Nanobody design against a bacterial HicB-like antitoxin

The site on this target, a bacterial HicB-like antitoxin domain-containing protein, poses a mixed chemical problem. A binder must satisfy the backbone hydrogen bonds of an exposed strand, cover nonpolar side chains on the sheet and the neighbouring helix, and accommodate acidic residues around the rim. All structures and outcomes here come from computation, and no statement about binding rests on experiment.

Target sequence: MHYAIVIEKAEGDYSAYAPNLPGCVTTGATIKEVEQNMKEAIALHLEGLREEGLPVPDSTTNCEYIEA

Starting nanobody: QVQLQESGGGLVMTGGSLRLSCAVSGRTSKVVVYAWFRQAPGKEREFVSGMMTRSSYSYSADSVKDRFTISRDKTKNTVYLQMNSLKPEDTAVYYCAALDAKPYALIQRESWYDYWGQGTQVTVSS

Folding the sequences together gives this model.
């Protein structure tokens, strides 16, 4: 299962969130670090949902770059 | 090193509105999330709404997402919770919380937050 993430450049670092997994947020010094941190955040969030017996959200967001 | 002080609570009729304020002071440069939690009598403290300081991302609990809006005024260093269409079940002590930068966090989980206000009472009468 793949979830889209949004990575935004901040002053001195990067931050990210996952549109279909509300509440998962990360920061990191590089895009690669943020990607790894988000992988861990998603795993932790999904583990918590399973322990509570809650459904895992569908991955419904698609992102595309469109030439202007 | 971050201080949070809530205000704006009170008694309001069902269907009414309130805006809560959270005055933020101290060393805030590392804060990446501000959030509101609430605790009703006899219940555990629960997530209400949260926002990232470095993006337009925000997230609200399903029970309030169409009625409550979190926002921030950087010039006043104040976080707001606009509460509309209030119901008796919204009666609670509302807390402002802040989360310093760290590799990752789950913003709906209170255990991730580093700083907490003292709370402000909101009472919604029938």
């Amino acid at each position: 299962m793949h979830y889209a993430i949004v990575i935004e450049k901040a002053e001195g670092d990067y931050s990210a969130y996952a549109p279909n997994l509300p509440g998962c947020v990360t920061t990191g010094a590089t895009i690669k670090e943020v990607e790894q941190n988000m992988k861990e955040a998603i795993a932790l969030h999904l583990e918590g949902l399973r322990e509570e017996g809650l459904p895992v959200p569908d991955s419904t967001t698609n992102c595309e770059y469109i030439e202007a | 090193q971050v201080q949070l002080q809530e205000s704006g609570g009170g008694l309001v009729m069902t269907g009414g509105s309130l805006r809560l304020s959270c005055a933020v002071s101290g060393r805030t440069s590392k804060v990446v999330v501000y959030a509101w939690f609430r605790q009703a009598p006899g219940k555990e403290r629960e997530f209400v709404s949260g926002m990232m300081t470095r993006s337009s991302y925000s997230y609200s609990a399903d029970s309030v997402k169409d009625r409550f809006t979190i926002s921030r005024d950087k010039t006043k260093n104040t976080v707001y919770l606009q509460m509309n269409s209030l119901k008796p079940e919204d009666t609670a002590v509302y807390y402002c919380a802040a989360l310093d930068a760290k590799p990752y966090a789950l913003i709906q989980r209170e255990s991730w937050y580093d700083y907490w206000g003292q709370g402000t009472q909101v009472t919604v009468s029938s």

Numbering is sequential along each chain rather than by an antibody scheme, and residues belong to the binder unless marked as the target's. In the starting model, CDR3 pairs backbone to backbone with the target, joining P103, A105 and I107 to target T27, V25 and G23, respectively. Y104, L106 and W112 lie against the target helix, while CDR2 covers the sheet and an adjoining loop. Each candidate is made from and compared with the reference, the best design so far, which is initially the starting nanobody.

1. R54K/R109L changes two arginines: R54 in CDR2 rests on target A10 and forms a salt bridge with target D13, while R109 in CDR3 grazes target G48 and E52. The modelled interface is essentially unchanged, and the reference stays. K54 keeps both interactions, L109 finds no lasting partner, and M52 gains contact with target S15. Lysine appears able to supply the charge that arginine provides at 54.

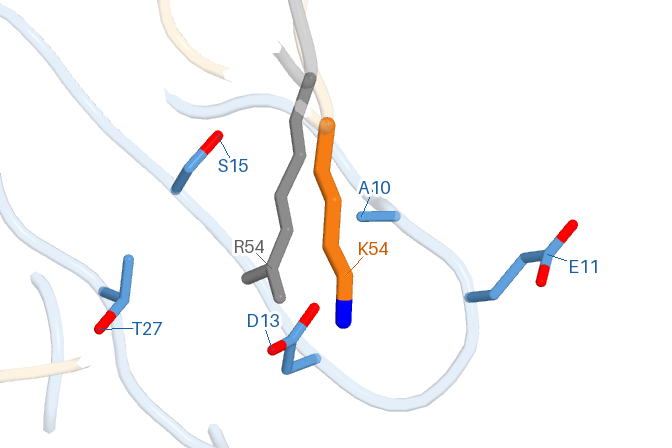
R54K beside target A10, E11, D13, S15 and T27, with the old side chain gray, the new one orange and target residues blue. Throughout, dashed lines are the polar contacts of just the one model drawn; the text counts only contacts that most of the models share.

2. R109H alone replaces the arginine that skims target G48 and E52. The change is computed to be favorable and enters the reference. H109 has no persistent target contact, so the contacts do not explain the gain.

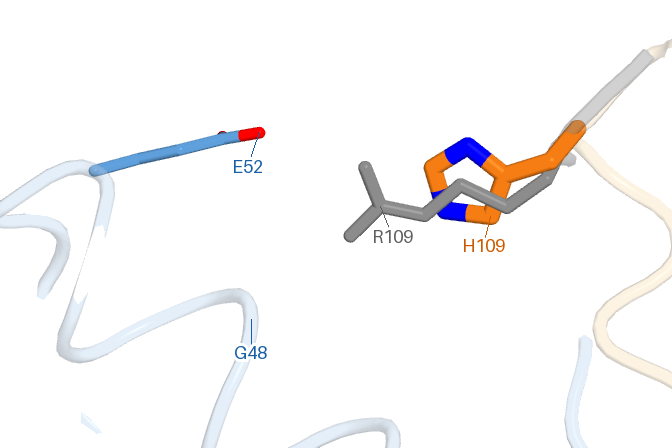
R109H with target G48 and E52.

3. V33P/S56Y/Y59E alters a CDR1 valine that brushes target V25, a CDR2 serine that brushes target E8, and a CDR2 tyrosine lying on target P22 and G23. The computed result is neutral, and nothing is carried forward. P33 has no stable contact, and Y56 remains marginal. E59 keeps target P22 and hydrogen-bonds to the backbone of target G23, while Y57 loses its bond there and S55 gains one to target E8. These exchanges may roughly cancel.

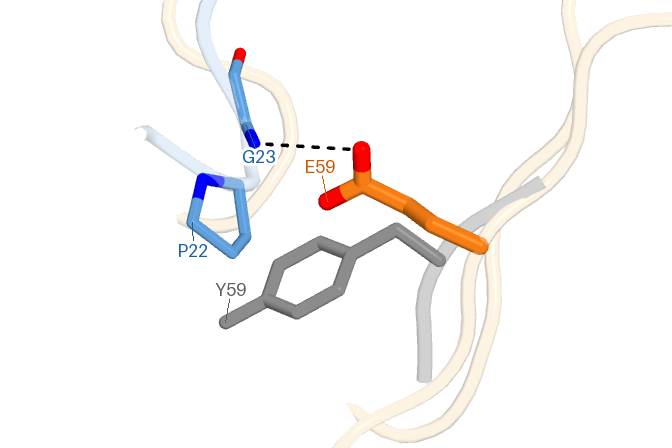
Y59E with target P22 and G23.

4. P103Q/A105V acts on the paired stretch of CDR3, where P103 bonds to the backbone of target T27 and touches target N37, and A105 bonds to the backbone of target V25. The modelled interface deteriorates sharply. Q103 still touches target N37 and gains a hydrogen bond to target E40, but its backbone bond moves to target T26. V105 keeps its bond and now presses against target V25, while Y104 trades target T26 for L44. Losing proline's rigidity or adding a branched side chain could shift the loop, but this pair cannot distinguish the two.

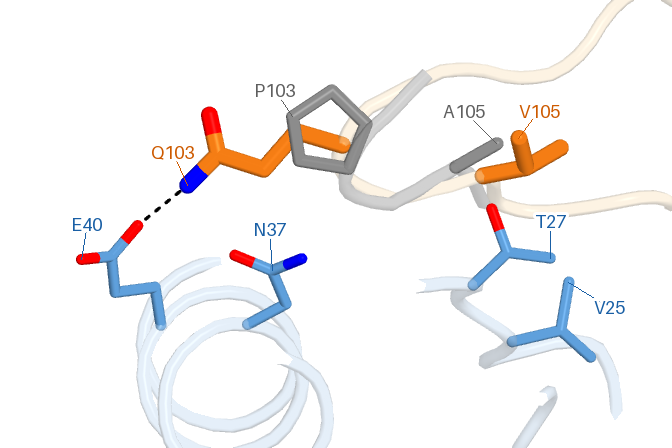
P103Q/A105V with target V25, T27, N37 and E40.

5. R54E/S56F/Y57H changes three CDR2 residues. R54 contacts target A10 and D13, S56 grazes target E8, and Y57 covers target Y17 and V25 while bonding to the backbone of target G23. The set is computed to be strongly unfavorable, and the nanobody can no longer be placed reliably. Repulsion between E54 and target D13 is a plausible cause, though it is not isolated.

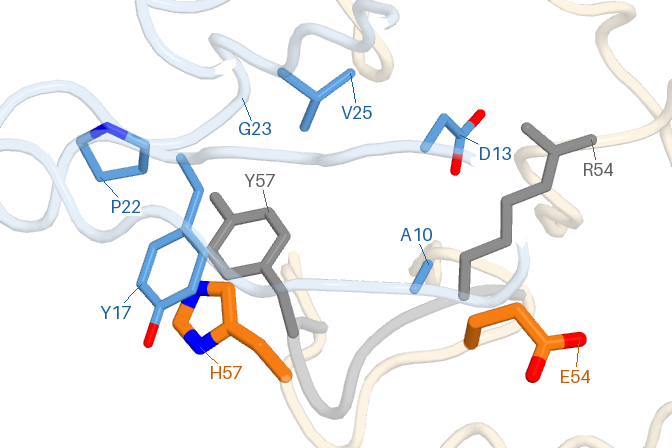
R54E/Y57H laid onto the reference pose, with target A10, D13, Y17, P22, G23 and V25.

6. V33I/Y57L/P103A spans all three CDRs, replacing the valine at the fringe of target V25, the tyrosine on target Y17, G23 and V25, and the proline at target T27 and N37. A large deterioration of the modelled interface follows. I33 meets target V25, L57 retains only target Y17, and the A103 backbone bonds to target T26. A101 and K102 make new contacts with target T27, Y104 trades target E40 for L44, and I107 loses target V25. This suggests that CDR3 sits differently, with no single change clearly responsible.

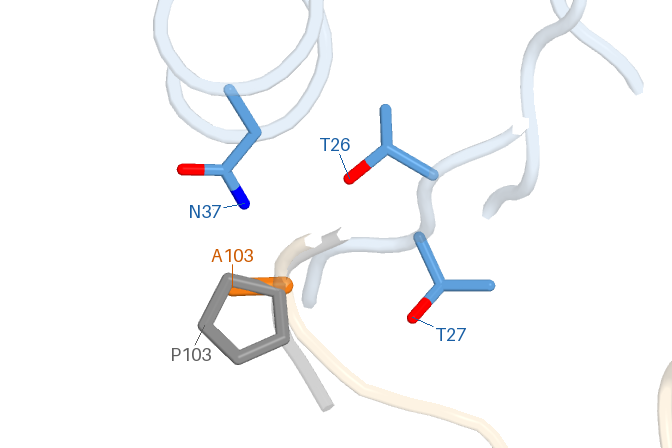
P103A with target T26, T27 and N37.

7. S55A/Y57F/L106H removes the hydroxyls of S55, which touches target E8, and Y57, which contacts target Y17 and V25 and bonds to target G23. It also replaces the leucine seated among target C24, L44 and H45. The combination is computed to be highly unfavorable, and no dependable binding geometry emerges. A polar ring in the leucine's largely nonpolar seat may be costly, as may the loss of the tyrosine's hydrogen bond.

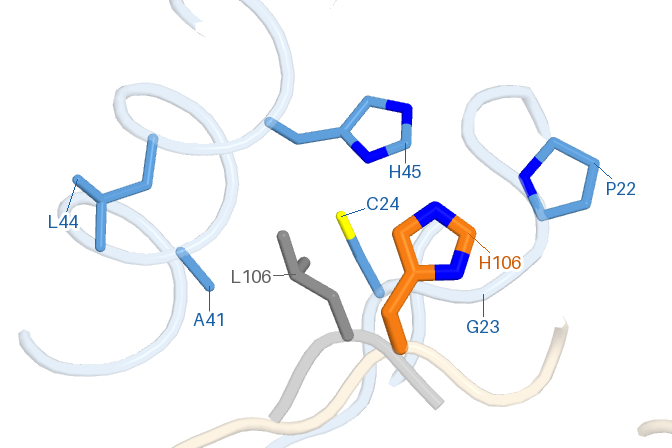
L106H with target P22, G23, C24, A41, L44 and H45.

8. Y59R/P103G/I107F replaces the tyrosine on target P22 and G23, the proline at target T27 and N37, and the isoleucine that pairs with target G23 and leans on target V25. The modelled interface deteriorates severely, leaving the placement too uncertain for contacts to be read. Glycine may loosen CDR3, and phenylalanine may crowd the strand edge.

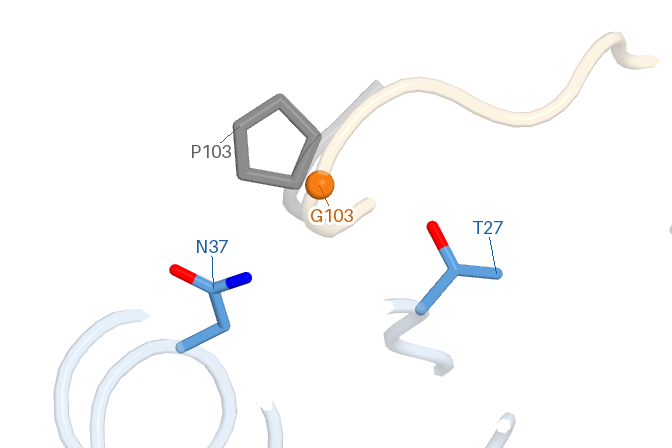
P103G with target T27 and N37.

9. V31I/R54K combines a CDR1 position that has no regular target contact with the arginine at target A10 and D13. The modelled interface improves, and both changes join H109 in the reference. I31 also lacks a steady partner, K54 preserves the packing and salt bridge, and S55 eases away from target E8. These contacts offer no clear explanation, and neither change is tested alone.

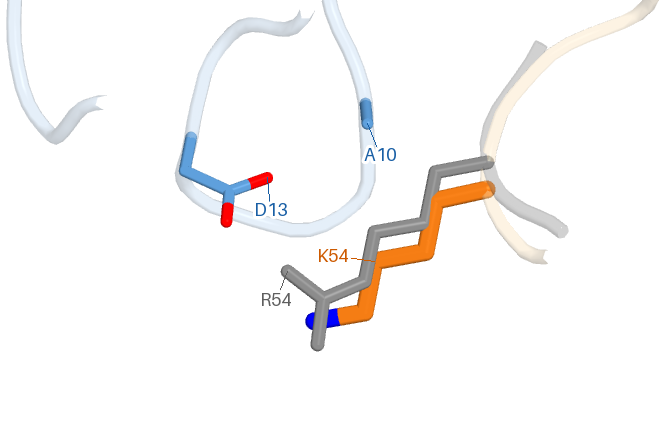
R54K with target A10 and D13.

10. A105V/H109R enlarges the alanine paired with target V25 and restores arginine in place of a histidine that has no firm contact. This candidate is computed to be strongly unfavorable. V105 adds packing against target V25, R109 forms a salt bridge with target E52, and S56 bonds to target E8. However, K102 loses target T27, P103 loses target N37, and target L44 passes from L106 to Y104. The new interactions seem to come at the expense of the existing CDR3 fit.

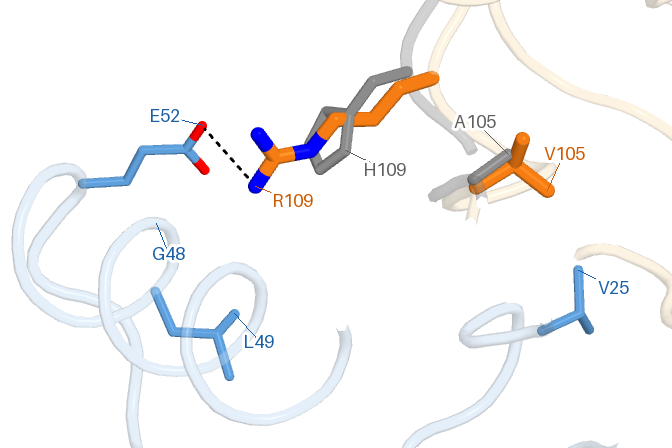
A105V/H109R with target V25, G48, L49 and E52.

11. Y104I replaces the CDR3 ring that spans target T26 on the strand and target E40 and A41 on the helix. The modelled interface deteriorates. I104 touches target N37, E40 and A41 but no longer target T26, suggesting that the shorter, branched side chain bridges strand and helix less well.

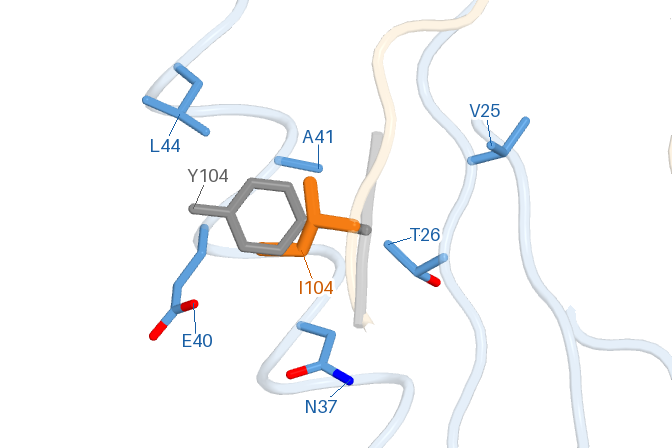
Y104I with target V25, T26, N37, E40, A41 and L44.

12. Y104I/I107M/H109R changes the tyrosine on target T26, E40 and A41, the isoleucine on target G23 and V25, and the unengaged histidine. The result is computed to be unfavorable. I104 again touches only the helix, M107 reproduces the isoleucine's contacts, R109 skims target G48, and P103 loses target N37. The setback resembles that of Y104I alone, so the other two changes appear to have little net effect.

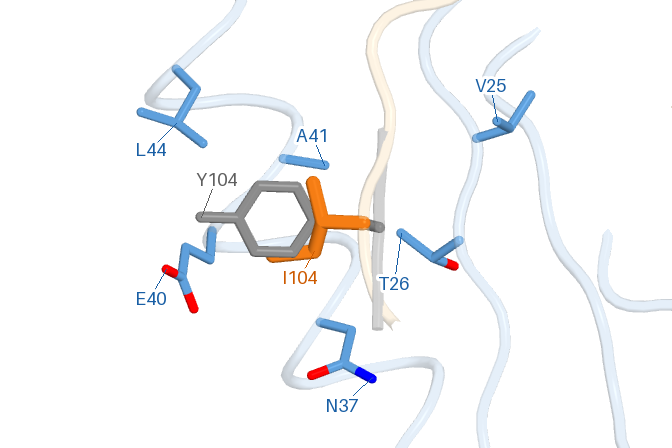
Y104I among target V25, T26, N37, E40, A41 and L44.

13. Y104I/A105V/H109R alters the same bridging tyrosine and unengaged histidine, now with the alanine paired to target V25. Here the modelled interface deteriorates greatly. I104 sits on the helix, V105 bonds to and presses on target V25, and R109 only brushes target G48, L49 and E52. K54 loses its salt bridge to target D13, and P103 loses target N37. Comparison with candidate 12 points toward valine as the added burden.

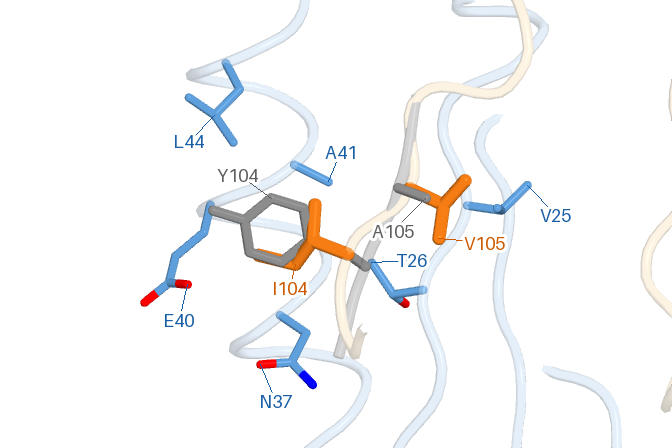
Y104I/A105V with target V25, T26, N37, E40, A41 and L44.

14. Y104I/A105V changes only the tyrosine on target T26, E40 and A41 and the alanine bonded to target V25. The pair is computed to be highly unfavorable. Both new residues make the same contacts as in candidate 13. S55 gains a bond to target E8, but P103 loses target N37 and W112 loses target L44. Since only A105V separates this from candidate 11, it accounts for the deeper loss, perhaps because its branched side chain displaces the surrounding loop.

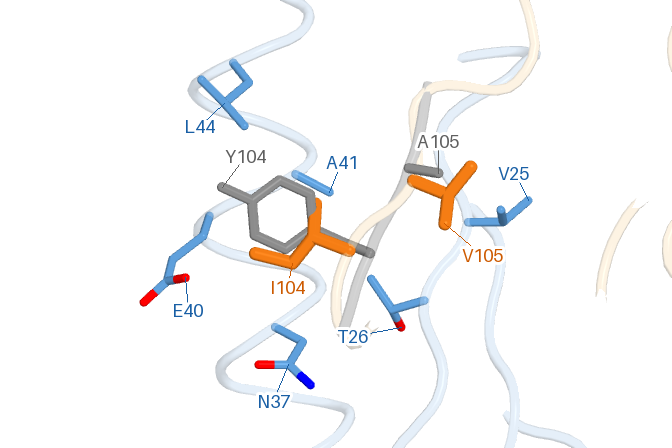
Y104I/A105V among target V25, T26, N37, E40, A41 and L44.

15. V33I adds one carbon to the CDR1 side chain that just reaches target V25. The modelled interface deteriorates steeply. I33 makes the same faint contact, which leaves the result unexplained. This change may also contribute to the outcome of candidate 6, although candidate 3 tolerates proline here.

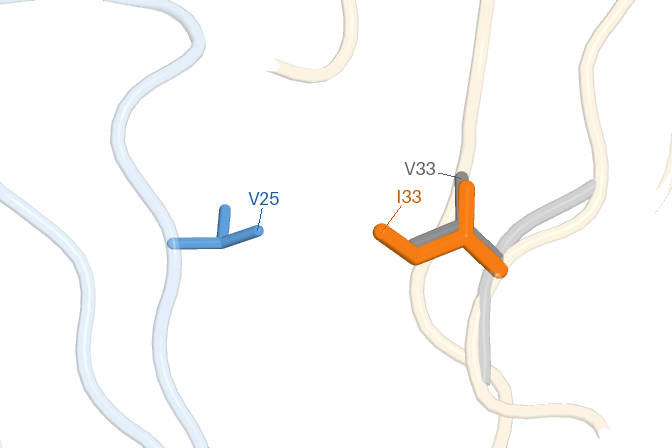
V33I with target V25.

16. S55G/Y57H/Y59H reworks CDR2, where S55 grazes target E8 and S15, Y57 covers target Y17 and V25 and bonds to target G23, and Y59 lies on target P22 and G23. The set is computed to be strongly favorable and becomes the reference. H57 rests on target Y17 and P22 and bonds to the latter's backbone, H59 keeps target P22, and G55 lightly contacts target E8, A10 and S15. K54 adds packing against target D13, and the K54 and S56 backbones bond to target S15 and E8, respectively. Meanwhile K102 and P103 lose their bonds to target T27, and P103 leaves target N37. Smaller residues may let CDR2 settle closer to the sheet, but the credit belongs to the three changes together.

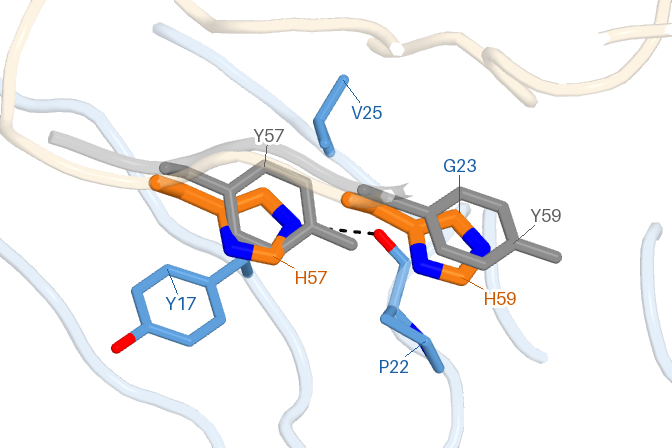
Y57H/Y59H with target Y17, P22, G23 and V25.

17. G55S/A105G restores serine near target E8, A10 and S15 and removes the methyl group from the residue paired with target V25. The modelled interface deteriorates drastically, and no trustworthy arrangement of the complex remains. Serine may obstruct the close approach of CDR2, or glycine may make the paired stretch of CDR3 too flexible.

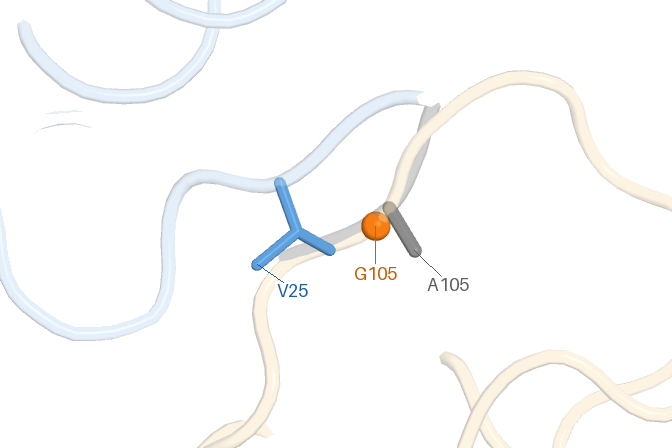
A105G with target V25.

The best design overall is candidate 16, which carries V31I/R54K/S55G/Y57H/Y59H/R109H. Its interface is predicted with confidence and is computed to be far more favorable than that of the starting nanobody.

Final sequence: QVQLQESGGGLVMTGGSLRLSCAVSGRTSKIVVYAWFRQAPGKEREFVSGMMTKGSHSHSADSVKDRFTISRDKTKNTVYLQMNSLKPEDTAVYYCAALDAKPYALIQHESWYDYWGQGTQVTVSS

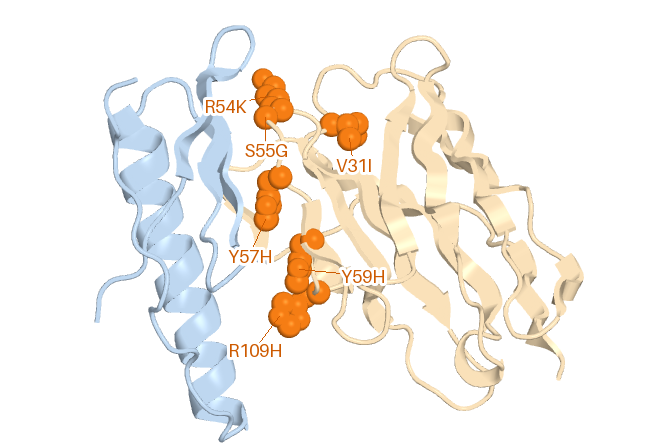
The final complex, with the target pale blue, the binder pale orange and side chains that differ from the start as orange spheres.

For this target, the predictions favor a CDR3 that pairs with the exposed backbone, through A105 to target V25 and I107 to target G23, and presents nonpolar side chains to the helix. Tyrosine is preferred over isoleucine at 104, where it spans target T26, N37, E40, A41 and L44 in the final model. L106 fills the space among target C24, A41, L44 and H45, and W112 helps cover target L44. Alanine at 105 and proline at 103 are the best-supported choices, although replacements at 103 and 106 appear only alongside other changes.

In CDR2, the predictions favor a positive side chain at 54 facing target D13, and the combination of glycine at 55 with histidines at 57 and 59. This arrangement covers target Y17 and P22 and bonds the loop backbone to target E8 and S15, while M52 lies on target S15 and V25. Histidine is also preferred over arginine at 109 in CDR3, for no evident structural reason. The clearest things to avoid are isoleucine at 33 or 104 and valine at 105. Evidence from combined changes also argues against an acid at 54, histidine at 106 and glycine at 103 or 105.